User: A lone tryptophan sits in the β-sheet of small ribosomal subunit protein bS6, at the site my 63-residue minibinder is meant to cover.

Target: MTKYEILYIIRPNIDEEAKTALVERFDAILTENGAANLESKDWEKRKLAYEINDFREGIYHIATFEAETTSEALSEFDRLAKINLDILRHMIVKVEA

Starting binder: MINYINPKEFYKNSDESFKKKVKELKKKGKDGYDELAELLKEQLPEGDPDELFMMAIMLIRHI

Folding the sequences together gives this model.
């Protein structure tokens, strides 16, 4: 198994219930598609480095997990995050074992 | 195929001036992330500013 970390930015004006559902949904996408040892938590609400699409802030969330390199966890996360209107950006990092 | 970033590989392949800066900025905590993002923007001016900031976070977290 390889260790991965996903950092994603959630729009700043999301209501608390919607944000909770979003995080739970994307955590489930990972675990249902092969992720193990998932640790998922808010990192920080921060001012963006530069203004993007009129957003100046974002809620940063980090999910850390282990998965096989052939698992669907990464591809399903990436595909669904790209079409989600509440996720502004995401970045997948391979953590050296 | 998913493109992902390996921060340790990026750091290893960077020049010594950049490596020195990353080590210095890592010691600054939250202020270091913003300063490293500015350095990344200078080197990658066509990059998305938010993605460069995310890369700065990942460099500091994994270096």
């Amino acid at each position: 198994m390889t260790k991965y970390e996903i950092l994603y930015i959630i729009r700043p004006n999301i209501d608390e219930e919607a944000k909770t559902a979003l995080v739970e949904r994307f955590d489930a996408i990972l675990t249902e598609n092969g992720a193990a040892n998932l640790e998922s938590k808010d990192w920080e609400k921060r001012k963006l480095a530069y203004e993007i699409n009129d957003f100046r802030e974002g809620i940063y969330h980090i999910a850390t997990f282990e998965a096989e390199t052939t698992s669907e966890a990464l591809s399903e996360f990436d595909r669904l995050a790209k079409i989600n209107l509440d996720i502004l950006r995401h970045m997948i990092v391979k953590v050296e074992a | 195929m998913i493109n992902y970033i390996n921060p340790k590989e990026f750091y290893k392949n960077s020049d010594e001036s950049f490596k020195k800066k990353v080590k210095e900025l890592k010691k600054k905590g939250k202020d270091g992330y913003d300063e490293l993002a500015e350095l990344l923007k200078e080197q990658l001016p066509e990059g998305d500013p938010d993605e460069l900031f995310m890369m700065a976070i990942m460099l500091i977290r994994h270096i």

How do they fit together?

Advisor: All structures and binding outcomes here are computed predictions, not assay results. The binder's Tyr33 and Ile57 meet that tryptophan, Trp43. Its last helix lays Met54 and Met58 across the target's sheet, while its N-terminal loop runs along the strand bearing target Ile92 and Lys94. Each mutant is compared with its parent, the best design so far.

User: How does D34S with E51A look for binding?

Advisor: Unremarkable, with predicted binding about unchanged, so the parent stays. In the binder's third helix, Asp34 forms a salt bridge with target Arg46, whereas Ser34 only grazes target Ile52. Binder position 51 hardly reaches the target either way. Neither acid seems essential.

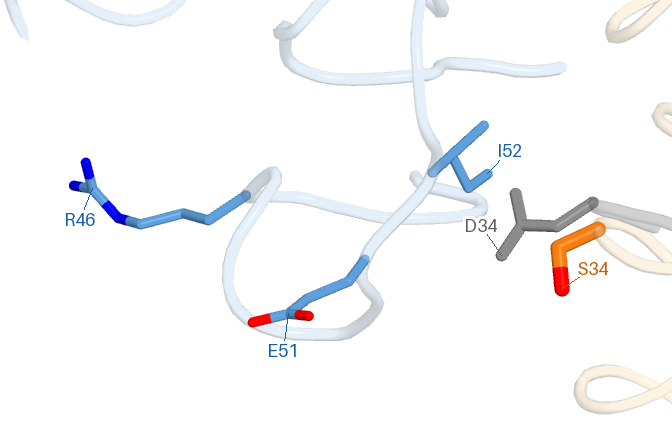
D34S near target Arg46, Glu51 and Ile52, with the old side chain gray, the new one orange and target residues blue. Throughout, dashed lines are the polar contacts of just the one model drawn; some don't hold up in repeat predictions, and the text doesn't count them.

User: Is the Y4I mutant worth pursuing?

Advisor: Yes, it is predicted to bind far better and becomes the parent. In the binder's N-terminal loop, Tyr4 rests against target Ile92 and Lys94. Ile4 keeps both and adds Val93. A compact, branched hydrophobic side chain probably fits this strand edge better than a bulky phenol.

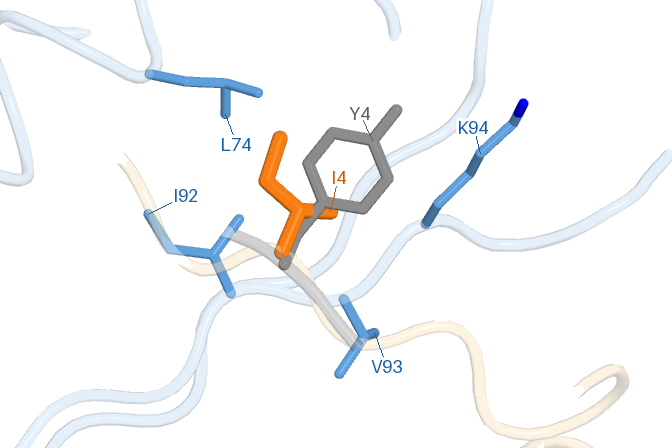
Y4I beside target Leu74, Ile92, Val93 and Lys94.

User: Could I5A, D50M and H62F together weaken the interaction?

Advisor: Yes, they are predicted to weaken it greatly, and are dropped. Binder Ala5 loses target Val93 and the backbone hydrogen bond to Lys94. Binder Phe62 cannot make histidine's hydrogen bond to target Glu5. Binder Met50 gains contacts, including target Ile9 and Phe55, but extra contact need not mean improvement. No single mutation can be blamed.

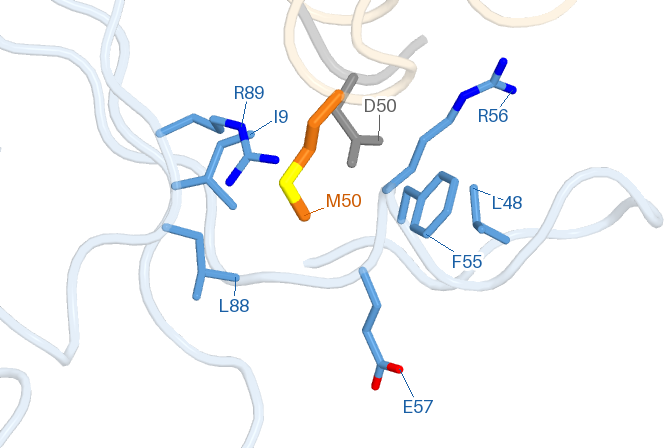
D50M among target Ile9, Phe55, Arg56, Leu88 and Arg89.

User: Predict the effect of K30Y with D31E on complex formation.

Advisor: Complex formation is predicted to be favoured, and both mutations join the parent. In the third helix, binder Lys30 gives up a salt bridge with target Glu44, and Tyr30 merely brushes target Leu48. Binder position 31 has no lasting contact before or after. These contacts do not explain the gain.

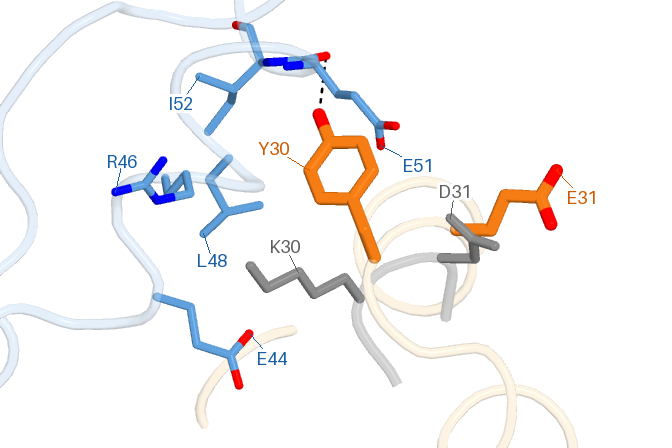
K30Y and D31E near target Glu44, Arg46 and Leu48.

User: Verdict on I4V, F53Y and M55I?

Advisor: Detrimental to predicted binding, so none is kept. Binder Ile4 reaches target Leu74 in this parent, but the shorter valine does not. In the binder's last helix, Tyr53 retains target Tyr60 and adds a hydrogen bond to Arg46, while Ile55 settles against target Met91. Lost loop packing may outweigh these additions, though the effects are not separated.

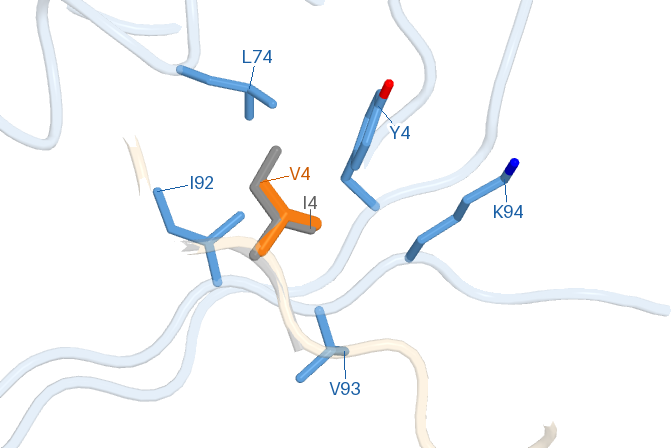
I4V beside target Tyr4, Leu74, Ile92, Val93 and Lys94.

User: Is the mutant with M1S, I2M and F53I a stronger binder than the parent, or a weaker one?

Advisor: Neither; it is predicted to bind about equally, and the parent stands. Binder position 1 remains peripheral. Met2 keeps isoleucine's contacts with target Leu74, Ser75 and Asp78 and adds Ile92, but binder Ile4 loses Leu74. Binder position 53 trades target Tyr60 for Arg46. The exchanges may roughly cancel.

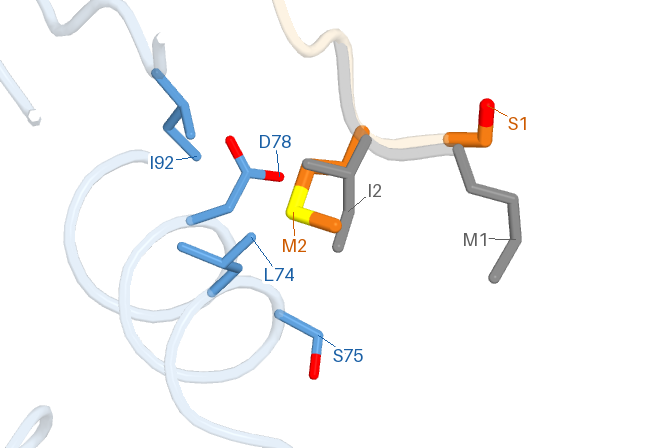
I2M and M1S near target Leu74, Ser75, Asp78 and Ile92.

User: How does P7I look for binding?

Advisor: Poor; predicted binding deteriorates, so proline stays. Either residue, in the binder's first helix, touches target Val93. With isoleucine, however, binder Ile4 and Ile5 lose Val93, and Asn6 loses its hydrogen bond to target Glu96. Proline's rigid ring may hold the preceding loop in place, a role that new contacts elsewhere apparently cannot replace.

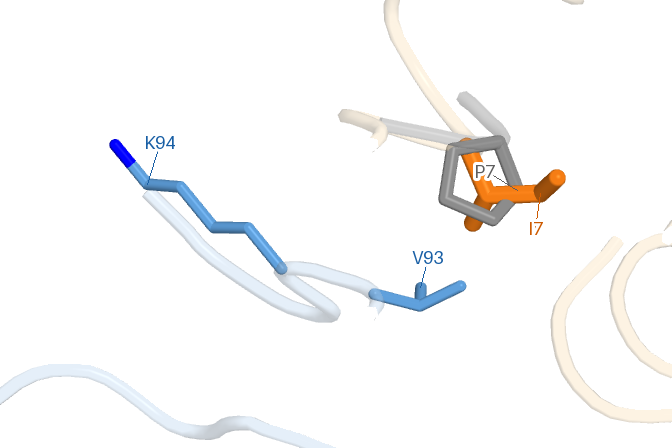
P7I beside target Val93 and Lys94.

User: Is I5A alone worth pursuing?

Advisor: No, it is predicted to bind worse, and Ile5 is retained. Alanine preserves the loop's backbone hydrogen bonds to target Ile92 and Lys94 but gives up the packing against Met91 and Val93. Binder Ile4 also loses target Leu74. Backbone pairing seems to need a substantial hydrophobic side chain alongside it.

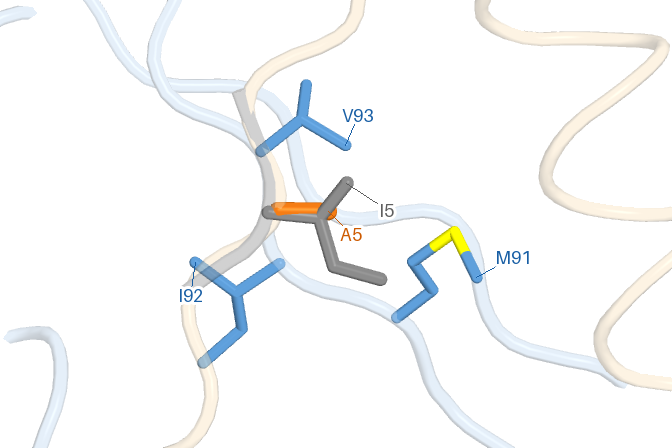
I5A beside target Met91, Ile92 and Val93.

User: Could I2M by itself weaken the interaction?

Advisor: Unlikely; binding is expected to stay similar, and the parent keeps Ile2. Methionine again holds the target helix at Leu74, Ser75 and Asp78 and extends to Ile92, while binder Ile4 loses Leu74. Either hydrophobic side chain appears to serve here, with no clear reward for extra reach.

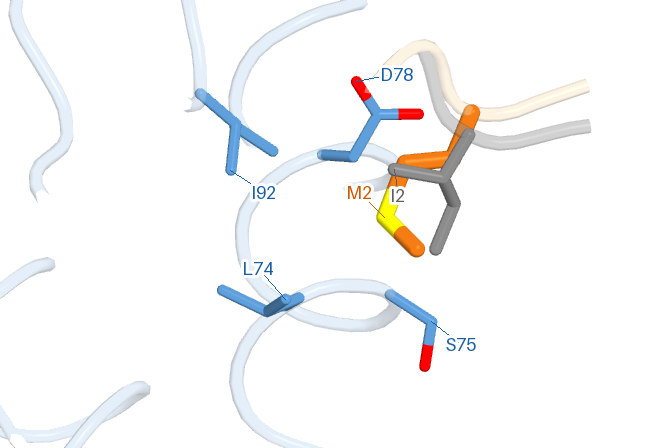
I2M against target Leu74, Ser75, Asp78 and Ile92.

User: What do I2N, K8Y and F53R do to complex formation?

Advisor: It is predicted to be strongly disfavoured, so all are discarded. The binder shifts position. Its polar Asn2 leaves the target helix, and its Ile4 loses target Leu74, Ile92 and Val93. Binder Tyr8 swaps lysine's hydrogen bonds to the backbone of target Glu96 and Ala97 for one to Glu5, and position 53 moves from target Tyr60 to Asp54 and Phe55. Loosened N-terminal packing is a plausible cause, whichever mutations drive it.

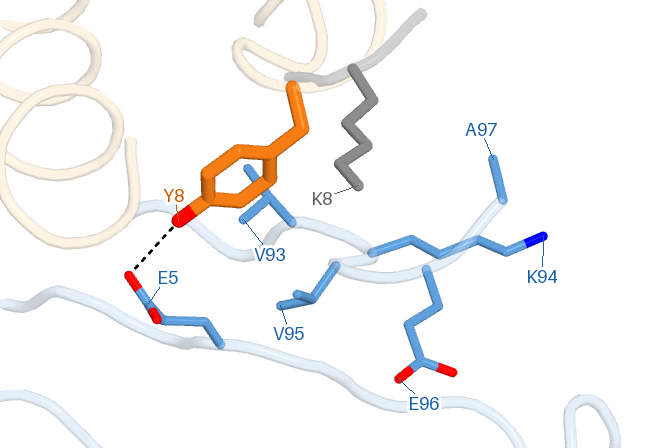
K8Y near target Glu5, Val93, Val95, Glu96 and Ala97.

User: Verdict on M58Y?

Advisor: Severely detrimental in the prediction, so Met58 stays. This methionine in the binder's last helix nestles against target Glu5, Leu7 and Val93. The tyrosine mutant cannot be placed reliably on the target, leaving its contacts unknown. A rigid ring may not fit where the flexible chain does.

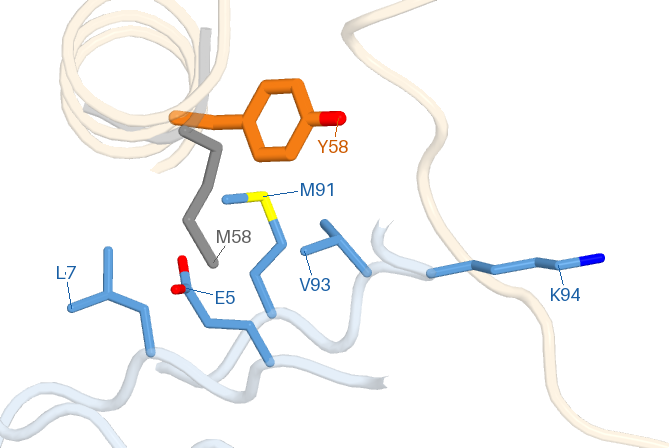
M58Y with target Glu5, Leu7, Met91 and Val93.

User: Which describes D48E better, a stronger binder or a weaker one?

Advisor: Neither; modelled binding is about equivalent, and Asp48 remains. From the loop before the binder's last helix, aspartate forms a salt bridge with target Arg89. The longer glutamate only skims that arginine, while binder Glu51 comes into contact with it. This particular bridge seems replaceable.

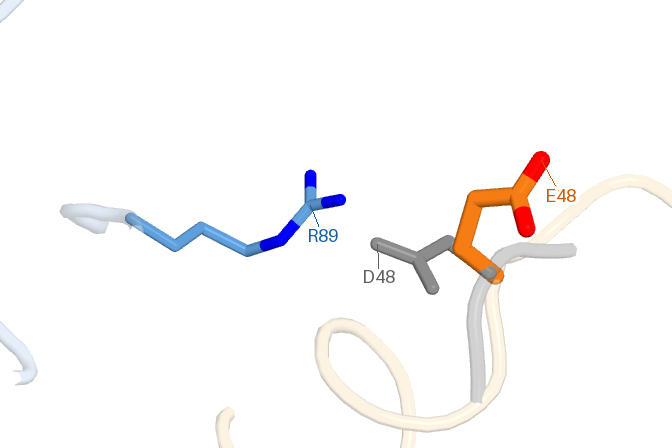
D48E beside target Arg89.

User: How do Y30K, D50M and H62Y look together?

Advisor: Poor; computed binding declines, and the parent is unchanged. Binder Asp50 has salt bridges to target Arg56 and Arg89 in this parent, which methionine exchanges for packing against Ile9, Leu88 and Arg89. Binder Lys30 touches target Glu44, and Tyr62 keeps a hydrogen bond to target Glu5. Removing an acid between arginines could be costly, but reverting position 30 or enlarging position 62 may also matter.

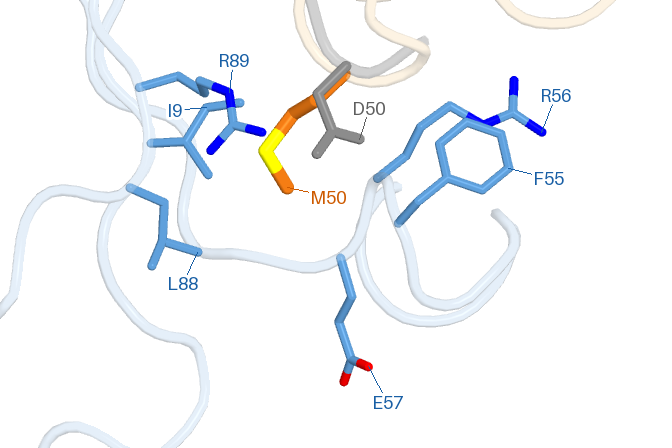
D50M near target Ile9, Arg56, Leu88 and Arg89.

User: Is the mutant with I2K, D48Y and M55W worth pursuing?

Advisor: No, it is predicted to bind far worse and is set aside. Binder Lys2 replaces packing along the target helix with a salt bridge to Asp78, and Tyr48 forfeits the bridge to target Arg89. Binder Trp55 covers target Met91 and Val93, while binder Ile5 loses Met91 and its backbone hydrogen bond to Ile92. The large indole may crowd the loop, although its effect is not isolated.

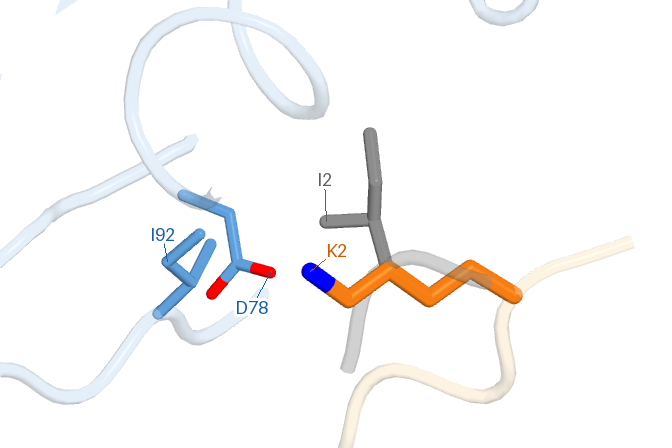
I2K near target Asp78 and Ile92, with the old binder laid onto the new pose.

User: Could M1S, D34P and F53I weaken the interaction?

Advisor: Unlikely; they are predicted to strengthen it, and all enter the parent. Binder Asp34 has no persistent contact, whereas Pro34 lies against target Asp54 and Phe55. Binder position 53 leaves target Tyr60 for the same loop, and binder Tyr33 also gains Phe55. Ser1 stays clear of the target. Since M1S and F53I change little alongside I2M, proline may help assemble a nonpolar patch around Phe55, but it is never tested alone.

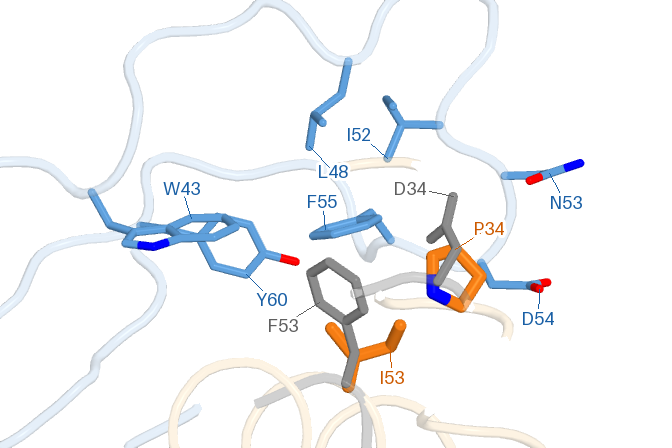
F53I and D34P near target Trp43, Asp54, Phe55 and Tyr60.

User: Predict the effect of I2M with F18L on complex formation.

Advisor: It is predicted to be disfavoured, so neither is kept. Binder Met2 again adds target Ile92, while binder Ile4 loses target Tyr4 and Lys94. Position 18, in the binder's second helix, makes no sustained target contact either way. As I2M alone is neutral in an earlier parent, F18L may disturb the binder's own packing, though methionine could also suit this parent less.

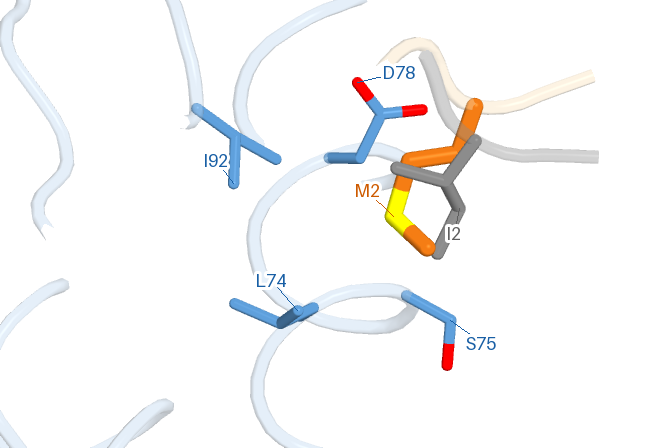
I2M beside target Leu74, Ser75, Asp78 and Ile92.

User: Which design is best overall, and what does this target want?

Advisor: The best carries M1S, Y4I, K30Y, D31E, D34P and F53I. It is predicted to bind far better than the start, with a confidently modelled interface.

Final binder: SINIINPKEFYKNSDESFKKKVKELKKKGYEGYPELAELLKEQLPEGDPDELIMMAIMLIRHI

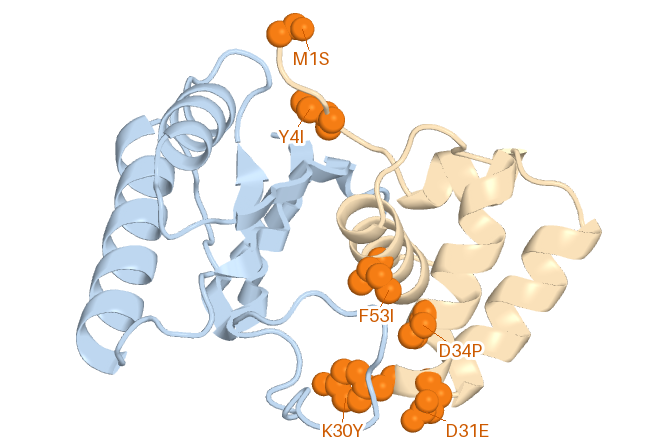
The final complex, with the target pale blue, the binder pale orange and side chains that differ from the start as orange spheres.

The predictions favour a hydrophobic N-terminal loop along the target's strand edge. Binder Ile4 is the clearest single gain, Ile5 combines packing with backbone pairing, and Pro7 probably steadies both. Ile2 covers the neighbouring target helix.

Over the sheet, they favour aliphatic side chains at binder Met54, Ile57 and Met58 around target Leu7, though only position 58 is probed. In the final model, binder Tyr30 and Tyr33 meet target Trp43, and binder Pro34 and Ile53 meet target Phe55. Polar partners complete the interface: binder Asp48 and Asp50 for the target's arginines, and binder Arg61 and His62 for its Glu5.

The predictions argue against tyrosine at binder positions 4 and 58, alanine at 5 and isoleucine at 7. Polar residues at 2 and methionine at 50 also look unfavourable, though only on the evidence of combined mutations.